A proline on a loop, flanked by a glutamate and a histidine, was the landmark of our site. The target was the ADP-ribose pyrophosphatase YjhB, of the NUDIX family, and the binder was a nanobody. Every structure and outcome you will meet here was computed, and none was measured in an experiment.

The target sequence was: MSVDPRVDPAVSCVFVCHDDAGRVLLARRGAGARDEPGTWDTGAGALEHGESFADAVRREVREEYTAAALDVQTIGVRNILRSGSHWVAVVNAVRVDPAAVAIGEPHKFDELGWFALDALPSPLHSQLPATIELFRAAAR

The starting nanobody was: QVQLQESGGGLVQAGGSLRLSCAASGSTVRNNPTTWYRQAPGKQREWVATMFVDRPPEYASSVEGRFTLSRDNAKNTVYLQMNSLKPEDTAVYYCNLAVGLRKYWGQGTQVTVSS

Folding the sequences together gives this model.
Amino acid sequence: MSVDPRVDPAVSCVFVCHDDAGRVLLARRGAGARDEPGTWDTGAGALEHGESFADAVRREVREEYTAAALDVQTIGVRNILRSGSHWVAVVNAVRVDPAAVAIGEPHKFDELGWFALDALPSPLHSQLPATIELFRAAAR
Amino acid sequence: QVQLQESGGGLVQAGGSLRLSCAASGSTVRNNPTTWYRQAPGKQREWVATMFVDRPPEYASSVEGRFTLSRDNAKNTVYLQMNSLKPEDTAVYYCNLAVGLRKYWGQGTQVTVSS
């Protein structure tokens, strides 16, 4: 871990994986999650030194979901200040092949699921509604 | 049908060692990641270690250097070698196998470390 968000702002690449047919991939956060275990959210990973946003997303989607990122589009940036931490979240829409998707990091996630935007699961991570709003806006 | 069976738990004195086994059927440990968790009475389940398919295993900081994962693909089994055990390692240890979009769990094996 190269940057500690409790000391300096850290950059997270958030990825909204979608099938380009109206569904998004969400993960149910595991018992060891940093916060809000049992809630559904997208994936995310810290930007590493020397990576472009697209390269970080490709790496993280492969690691977390075993899938190739077939198309990566940055759709917004969020400045997130929480309880002693500061994240800059670069939010990306990412097309993936649903057949390739599996749990790649079982220590982070208990379950993956595909959901239509009007039929999201419950409960949601507190940050997911804002992420989904960016995704909806980009799809217009 | 994916099934998992943990074994190898027991009572051991502090400083001792145990090896836990997680034997799988219905899917393979070669192609699917295996994770160990533990749960002490009155506490939340805690991640211990993950055996990945194509990259080095990872360990919780509380066990790193003391616990080691290994895999025997012919026996379809993942092992957790636990050395230098401490009373705070006392817990029920669970393994799971992640296949596709979900995880499959064993029933757990008790590890008790006496001082």

Numbering runs sequentially along each chain, with no antibody scheme. At the outset, the binder's Pro33, Thr50 and Ala98 gathered around that proline, the target's Pro106, while its Trp47 and Phe52 rested against the target's His107. The binder's CDR3 loop ran alongside the target's Ile103, Asp110 and Leu112.

## Variant 1: T35F and K103V

Taken as a pair, T35F and K103V were predicted to bind far less tightly than the starting design. The binder's Thr35, in CDR1, had only grazed the target's Pro106 and His107. Its Lys103, in CDR3, had formed a salt bridge with the target's Asp110 and hydrogen bonds to the backbone of Pro106 and Phe109. The variant found no reliable placement. Phenylalanine may have crowded the loop, and valine lacks lysine's reach and charge, but we could not separate the two effects.

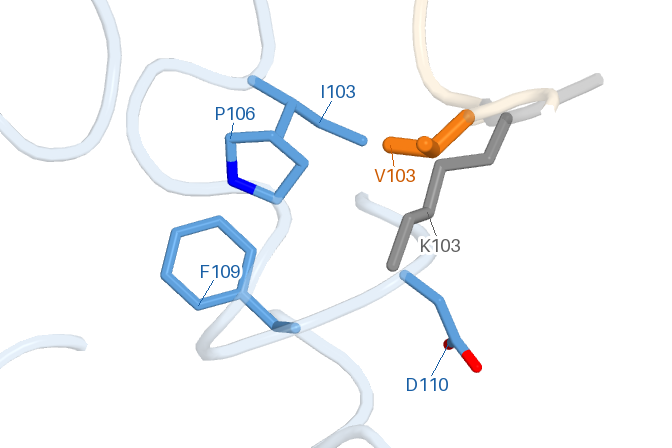
K103V near the target's Pro106, Phe109 and Asp110, with the old side chain gray, the new one orange and target residues blue. The close-ups each come from a single predicted structure, whose polar contacts are dashed; the text goes by what most predictions agree on, which may be fewer bonds.

## Variant 2: R55N and L101W

In the presence of R55N and L101W, predicted binding appeared greatly diminished. The binder's Arg55, in CDR2, had made a salt bridge with the target's Glu105. Its Leu101, in CDR3, had nestled against the target's Val101 and Leu112, bonding backbone to backbone with the latter. No dependable complex emerged. Asparagine cannot supply the charge, and tryptophan may have been too large.

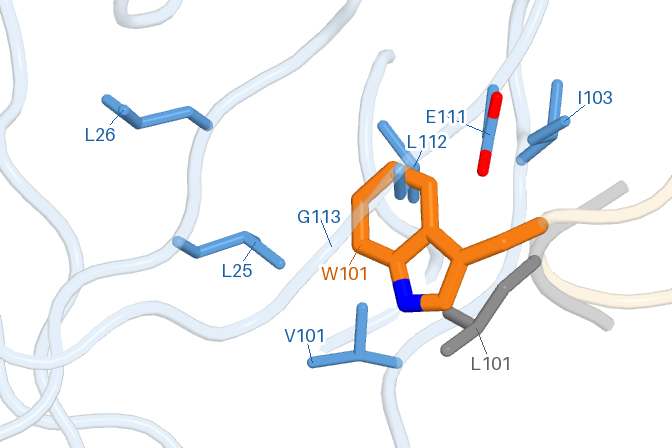
L101W, overlaid on the earlier pose, near the target's Val101, Ile103 and Leu112.

## Variant 3: R55L and R102K

R55L with R102K probably left the binder holding the target far less tightly, according to the prediction. The binder's Arg102 had merely brushed the target's Ile103 and Asp110, and lysine kept its charge. That made the loss of Arg55's salt bridge the likelier culprit, although the uncertain pose offered no confirmation.

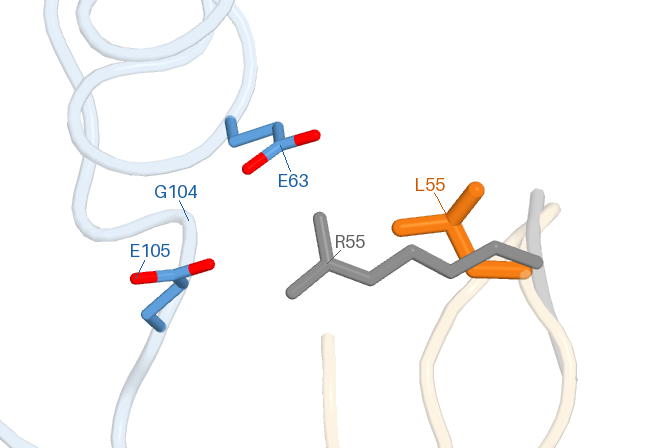
R55L, overlaid on the earlier pose, near the target's Glu63 and Glu105.

## Variant 4: R55T and L101S

It seemed that R55T and L101S were strongly unfavorable to predicted binding. Again, no convincing complex formed. Threonine could not pair charges with the target's Glu105, and small, polar serine offered little to its Val101 and Leu112. Either could have mattered, and the starting design remained the best so far.

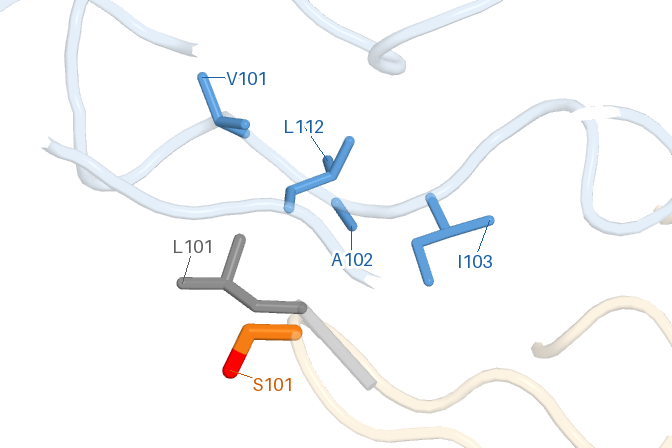
L101S, overlaid on the earlier pose, near the target's Val101 and Leu112.

## Variant 5: V29I and K103S

Taken together, V29I and K103S were predicted to bind more tightly than the best design so far. Binder position 29, in CDR1, had no lasting target contact before or after. Ser103 gave up lysine's salt bridge and its bonds to the target's Pro106 and Phe109, but hydrogen-bonded to the backbone of Asp110, including through its own main chain. The binder's framework residues Tyr37 and Arg45 also came to rest on the target's Ala31. Perhaps the shorter side chain let the backbones approach, though neither mutation was tested alone. Both were carried forward.

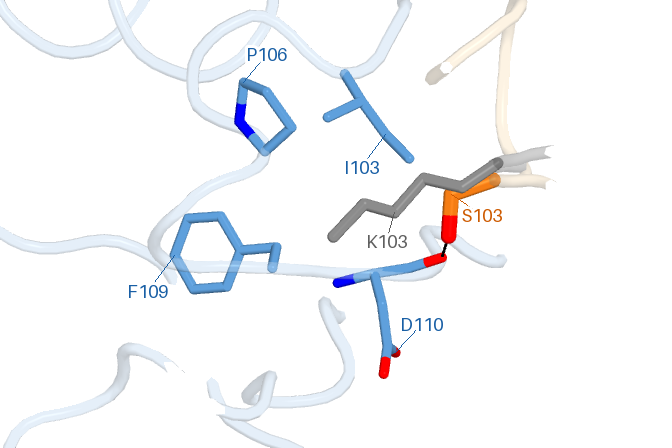
K103S near the target's Pro106, Phe109 and Asp110.

## Variant 6: N96G

With N96G, predicted binding appeared enhanced, and the glycine was kept. Binder position 96, at the base of CDR3, made no sustained contact with the target in either form, so the contacts did not explain the gain. Glycine may have let the loop settle more comfortably.

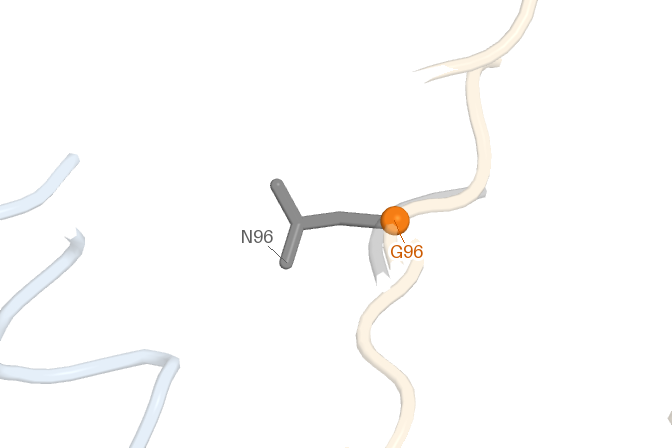
N96G, with no target residue close enough to be drawn.

## Variant 7: T35D and L101W

T35D with L101W probably left the binder much weaker in predicted affinity. The variant had no trustworthy pose. Aspartate put a charge where the binder's Thr35 had skimmed the target's Pro106 and His107, which could be costly if buried. Tryptophan again replaced the leucine lying against the target's Val101 and Leu112, but with a second mutation present, the blame stayed uncertain.

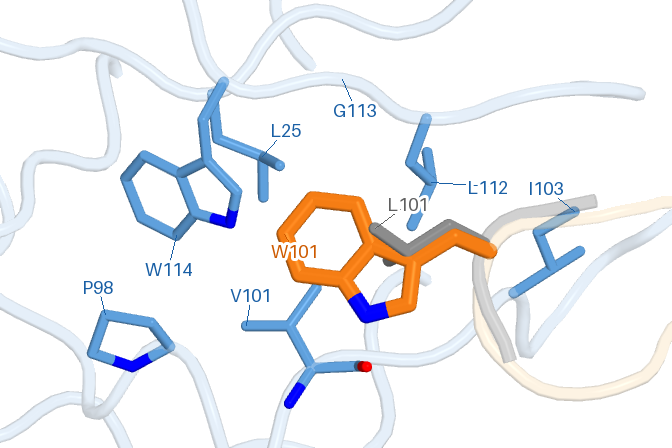
L101W, overlaid on the earlier pose, near the target's Val101, Leu112 and Trp114.

## Variant 8: P33T and G100Y

Placed in the best design so far, P33T and G100Y seemed highly unfavorable to modelled binding. The binder's Pro33, in CDR1, had lain against the target's Pro106, and its Gly100, in CDR3, had shared a backbone hydrogen bond with the target's Ile103. No reliable arrangement survived. Proline restricts a backbone and glycine frees it, so either replacement might have reshaped a loop.

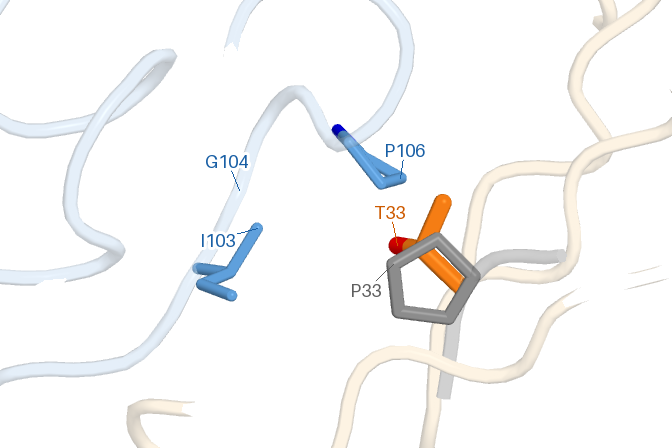
P33T near the target's Ile103, Gly104 and Pro106.

## Variant 9: P33F and R55H

Taken as a pair, P33F and R55H were predicted to bind far less tightly than the best design so far. The complex could not be placed with confidence. Phenylalanine was a bulky substitute for the compact ring against the target's Pro106. Histidine, shorter than arginine and mostly neutral, was unlikely to preserve the packing and salt bridge with the target's Glu105.

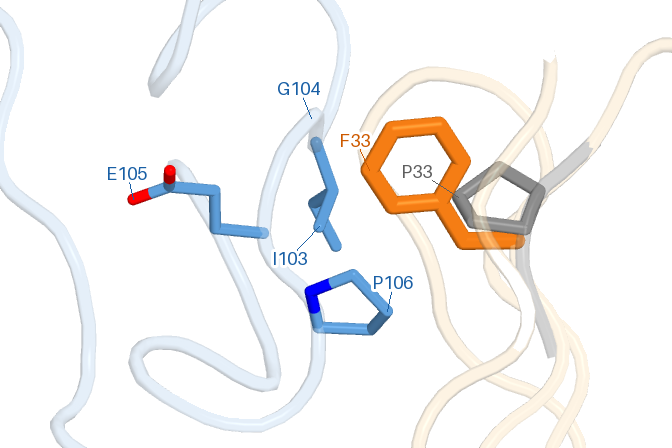
P33F, overlaid on the earlier pose, near the target's Ile103 and Pro106.

## Variant 10: A98L

In the presence of A98L, predicted binding appeared sharply diminished. Here we could blame a single mutation. The methyl group of the binder's Ala98, in CDR3, had fitted against the target's Ile103 and Pro106, and with leucine no credible pose remained. Both side chains are hydrophobic, so the likely problem was space.

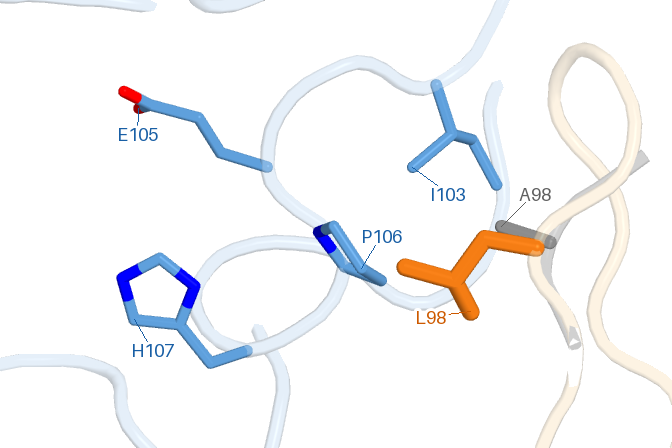
A98L, overlaid on the earlier pose, near the target's Ile103 and Pro106.

## Variant 11: G100D

G100D probably left predicted binding about as tight as before, and it was not kept. The binder's Asp100 made the same backbone hydrogen bond to the target's Ile103 that glycine had. A main-chain contact can accommodate different side chains, and evidently glycine's flexibility was not essential here.

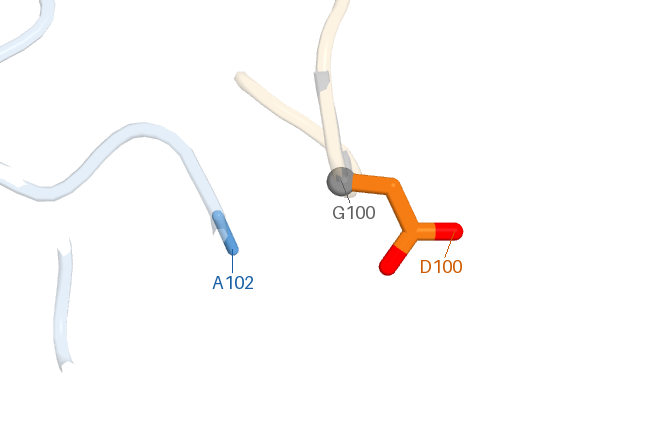
G100D beside the target's Ala102.

## Variant 12: R55E and S103T

It seemed that R55E and S103T were unfavorable to predicted binding. The binder's Thr103 kept serine's contacts with the target's Asp110, whereas Glu55 lost arginine's hold on the target's Glu105. Elsewhere, the binder's Thr35 settled on the target's Pro106, and its Tyr37 bonded to the backbone of the target's Gly32 and His107, but this did not compensate. The charge reversal was the likelier cause, since glutamates repel each other.

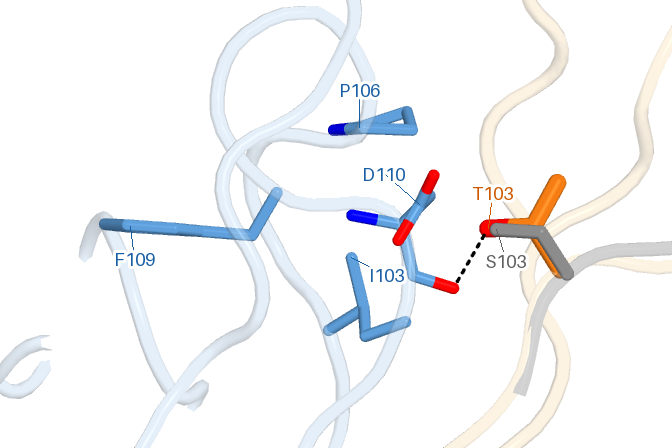
S103T near the target's Phe109 and Asp110.

## Variant 13: G100A and L101I

Taken together, G100A and L101I were predicted to bind about as tightly as the best design so far. Both binder positions kept their backbone bonds, to the target's Ile103 and Leu112 respectively. Isoleucine still leaned on the target's Leu112 but lost its Val101, while the binder's Thr50 gained packing and a hydrogen bond with the target's His107. These shifts may have balanced out, and neither mutation was retained.

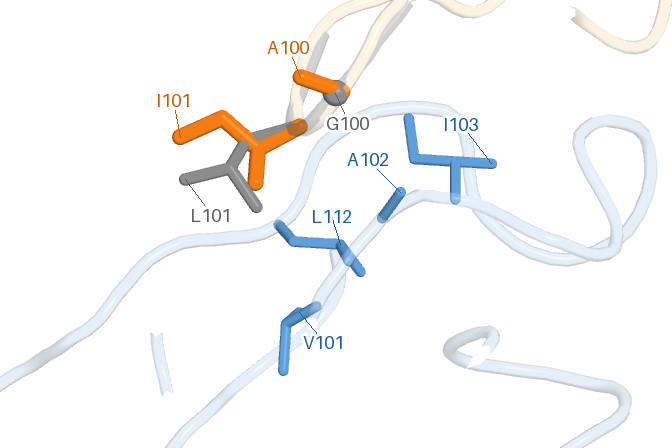
L101I and G100A near the target's Val101, Ile103 and Leu112.

## Variant 14: F52L and G100L

With F52L and G100L, predicted binding appeared enhanced, and both were carried forward. In CDR2, the binder's Phe52 had touched the target's Glu105 and His107, while leucine kept only Glu105. The binder's Thr50 packed against and hydrogen-bonded to that histidine, and its Arg55 reached the backbone of the target's Glu63. Leu100 preserved the backbone bond to the target's Ile103. A smaller residue at 52 may have let CDR2 settle, but neither mutation was isolated, and the same Thr50 contacts had brought no net gain in the previous variant.

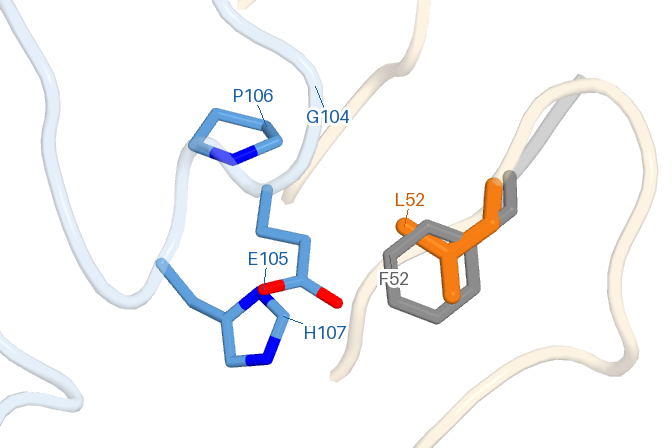
F52L near the target's Glu105 and His107.

## Variant 15: P33S

P33S probably left the binder far weaker in predicted affinity. The binder's Pro33 had rested on the target's Pro106, and serine alone was enough to leave the pose unresolved. Since threonine and phenylalanine had also appeared in failed variants, I would infer that proline's shape and rigidity both mattered.

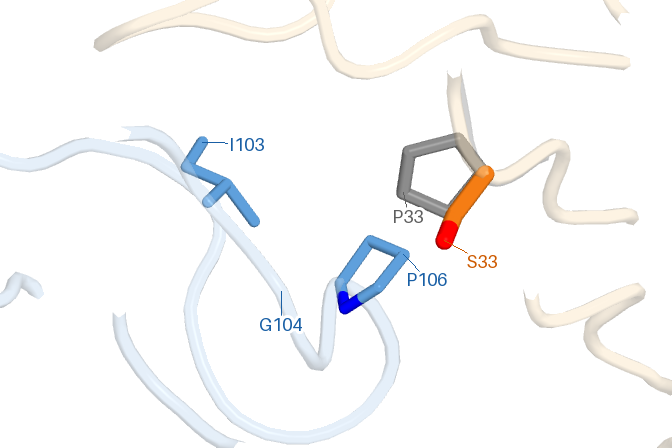
P33S near the target's Ile103, Gly104 and Pro106.

## Variant 16: L101G

It seemed that L101G was unfavorable to predicted binding. The binder's Gly101 retained the backbone hydrogen bond to the target's Leu112 but lost the packing against both Val101 and Leu112. Unlike its neighbor at 100, this position apparently needed a hydrophobic side chain.

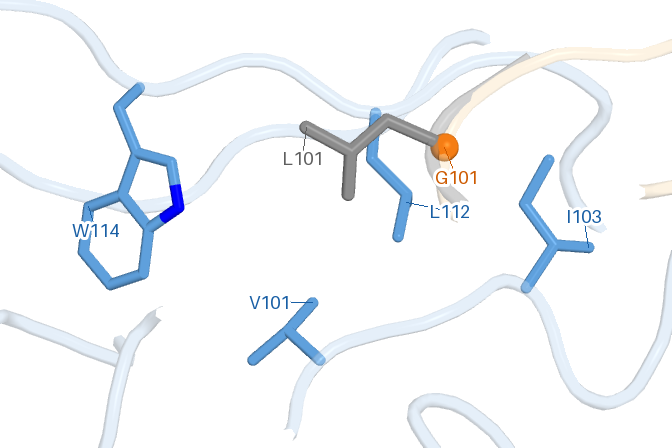
L101G near the target's Val101 and Leu112.

## What the target wants

The best design overall was variant 14, carrying V29I, F52L, N96G, G100L and K103S. It was predicted to bind far better than the start, with a confidently modelled interface.

Its sequence was: QVQLQESGGGLVQAGGSLRLSCAASGSTIRNNPTTWYRQAPGKQREWVATMLVDRPPEYASSVEGRFTLSRDNAKNTVYLQMNSLKPEDTAVYYCGLAVLLRSYWGQGTQVTVSS

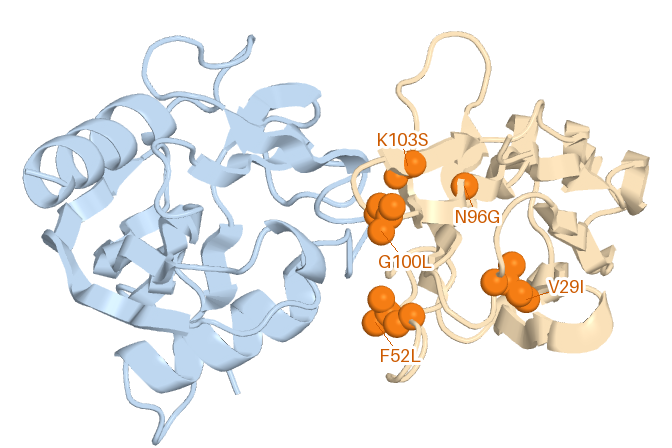
The final complex, with the target pale blue, the binder pale orange and the side chains that differ from the start as orange spheres.

The predictions favored a close fit around the target's Pro106, with proline at binder position 33 and a small alanine at 98. The binder's Thr35, Tyr37, Trp47 and Thr50 completed the surface around the target's Pro106 and His107. They also favored a long, positive arginine at 55, facing the target's Glu105 and Glu63, although its replacements were only tested in pairs.

Along CDR3, the predictions favored backbone hydrogen bonds from binder positions 100, 101 and 103 to the target's Ile103, Leu112 and Asp110. Position 100 accepted varied side chains, 101 preferred a medium-sized hydrophobe, and serine suited 103. Glycine at 96 helped without any steady contact. They argued against extra bulk at 98, replacing Pro33 or stripping the side chain from 101, and, less certainly, against losing the positive charge at 55, bulk or charge at 35, and tryptophan at 101.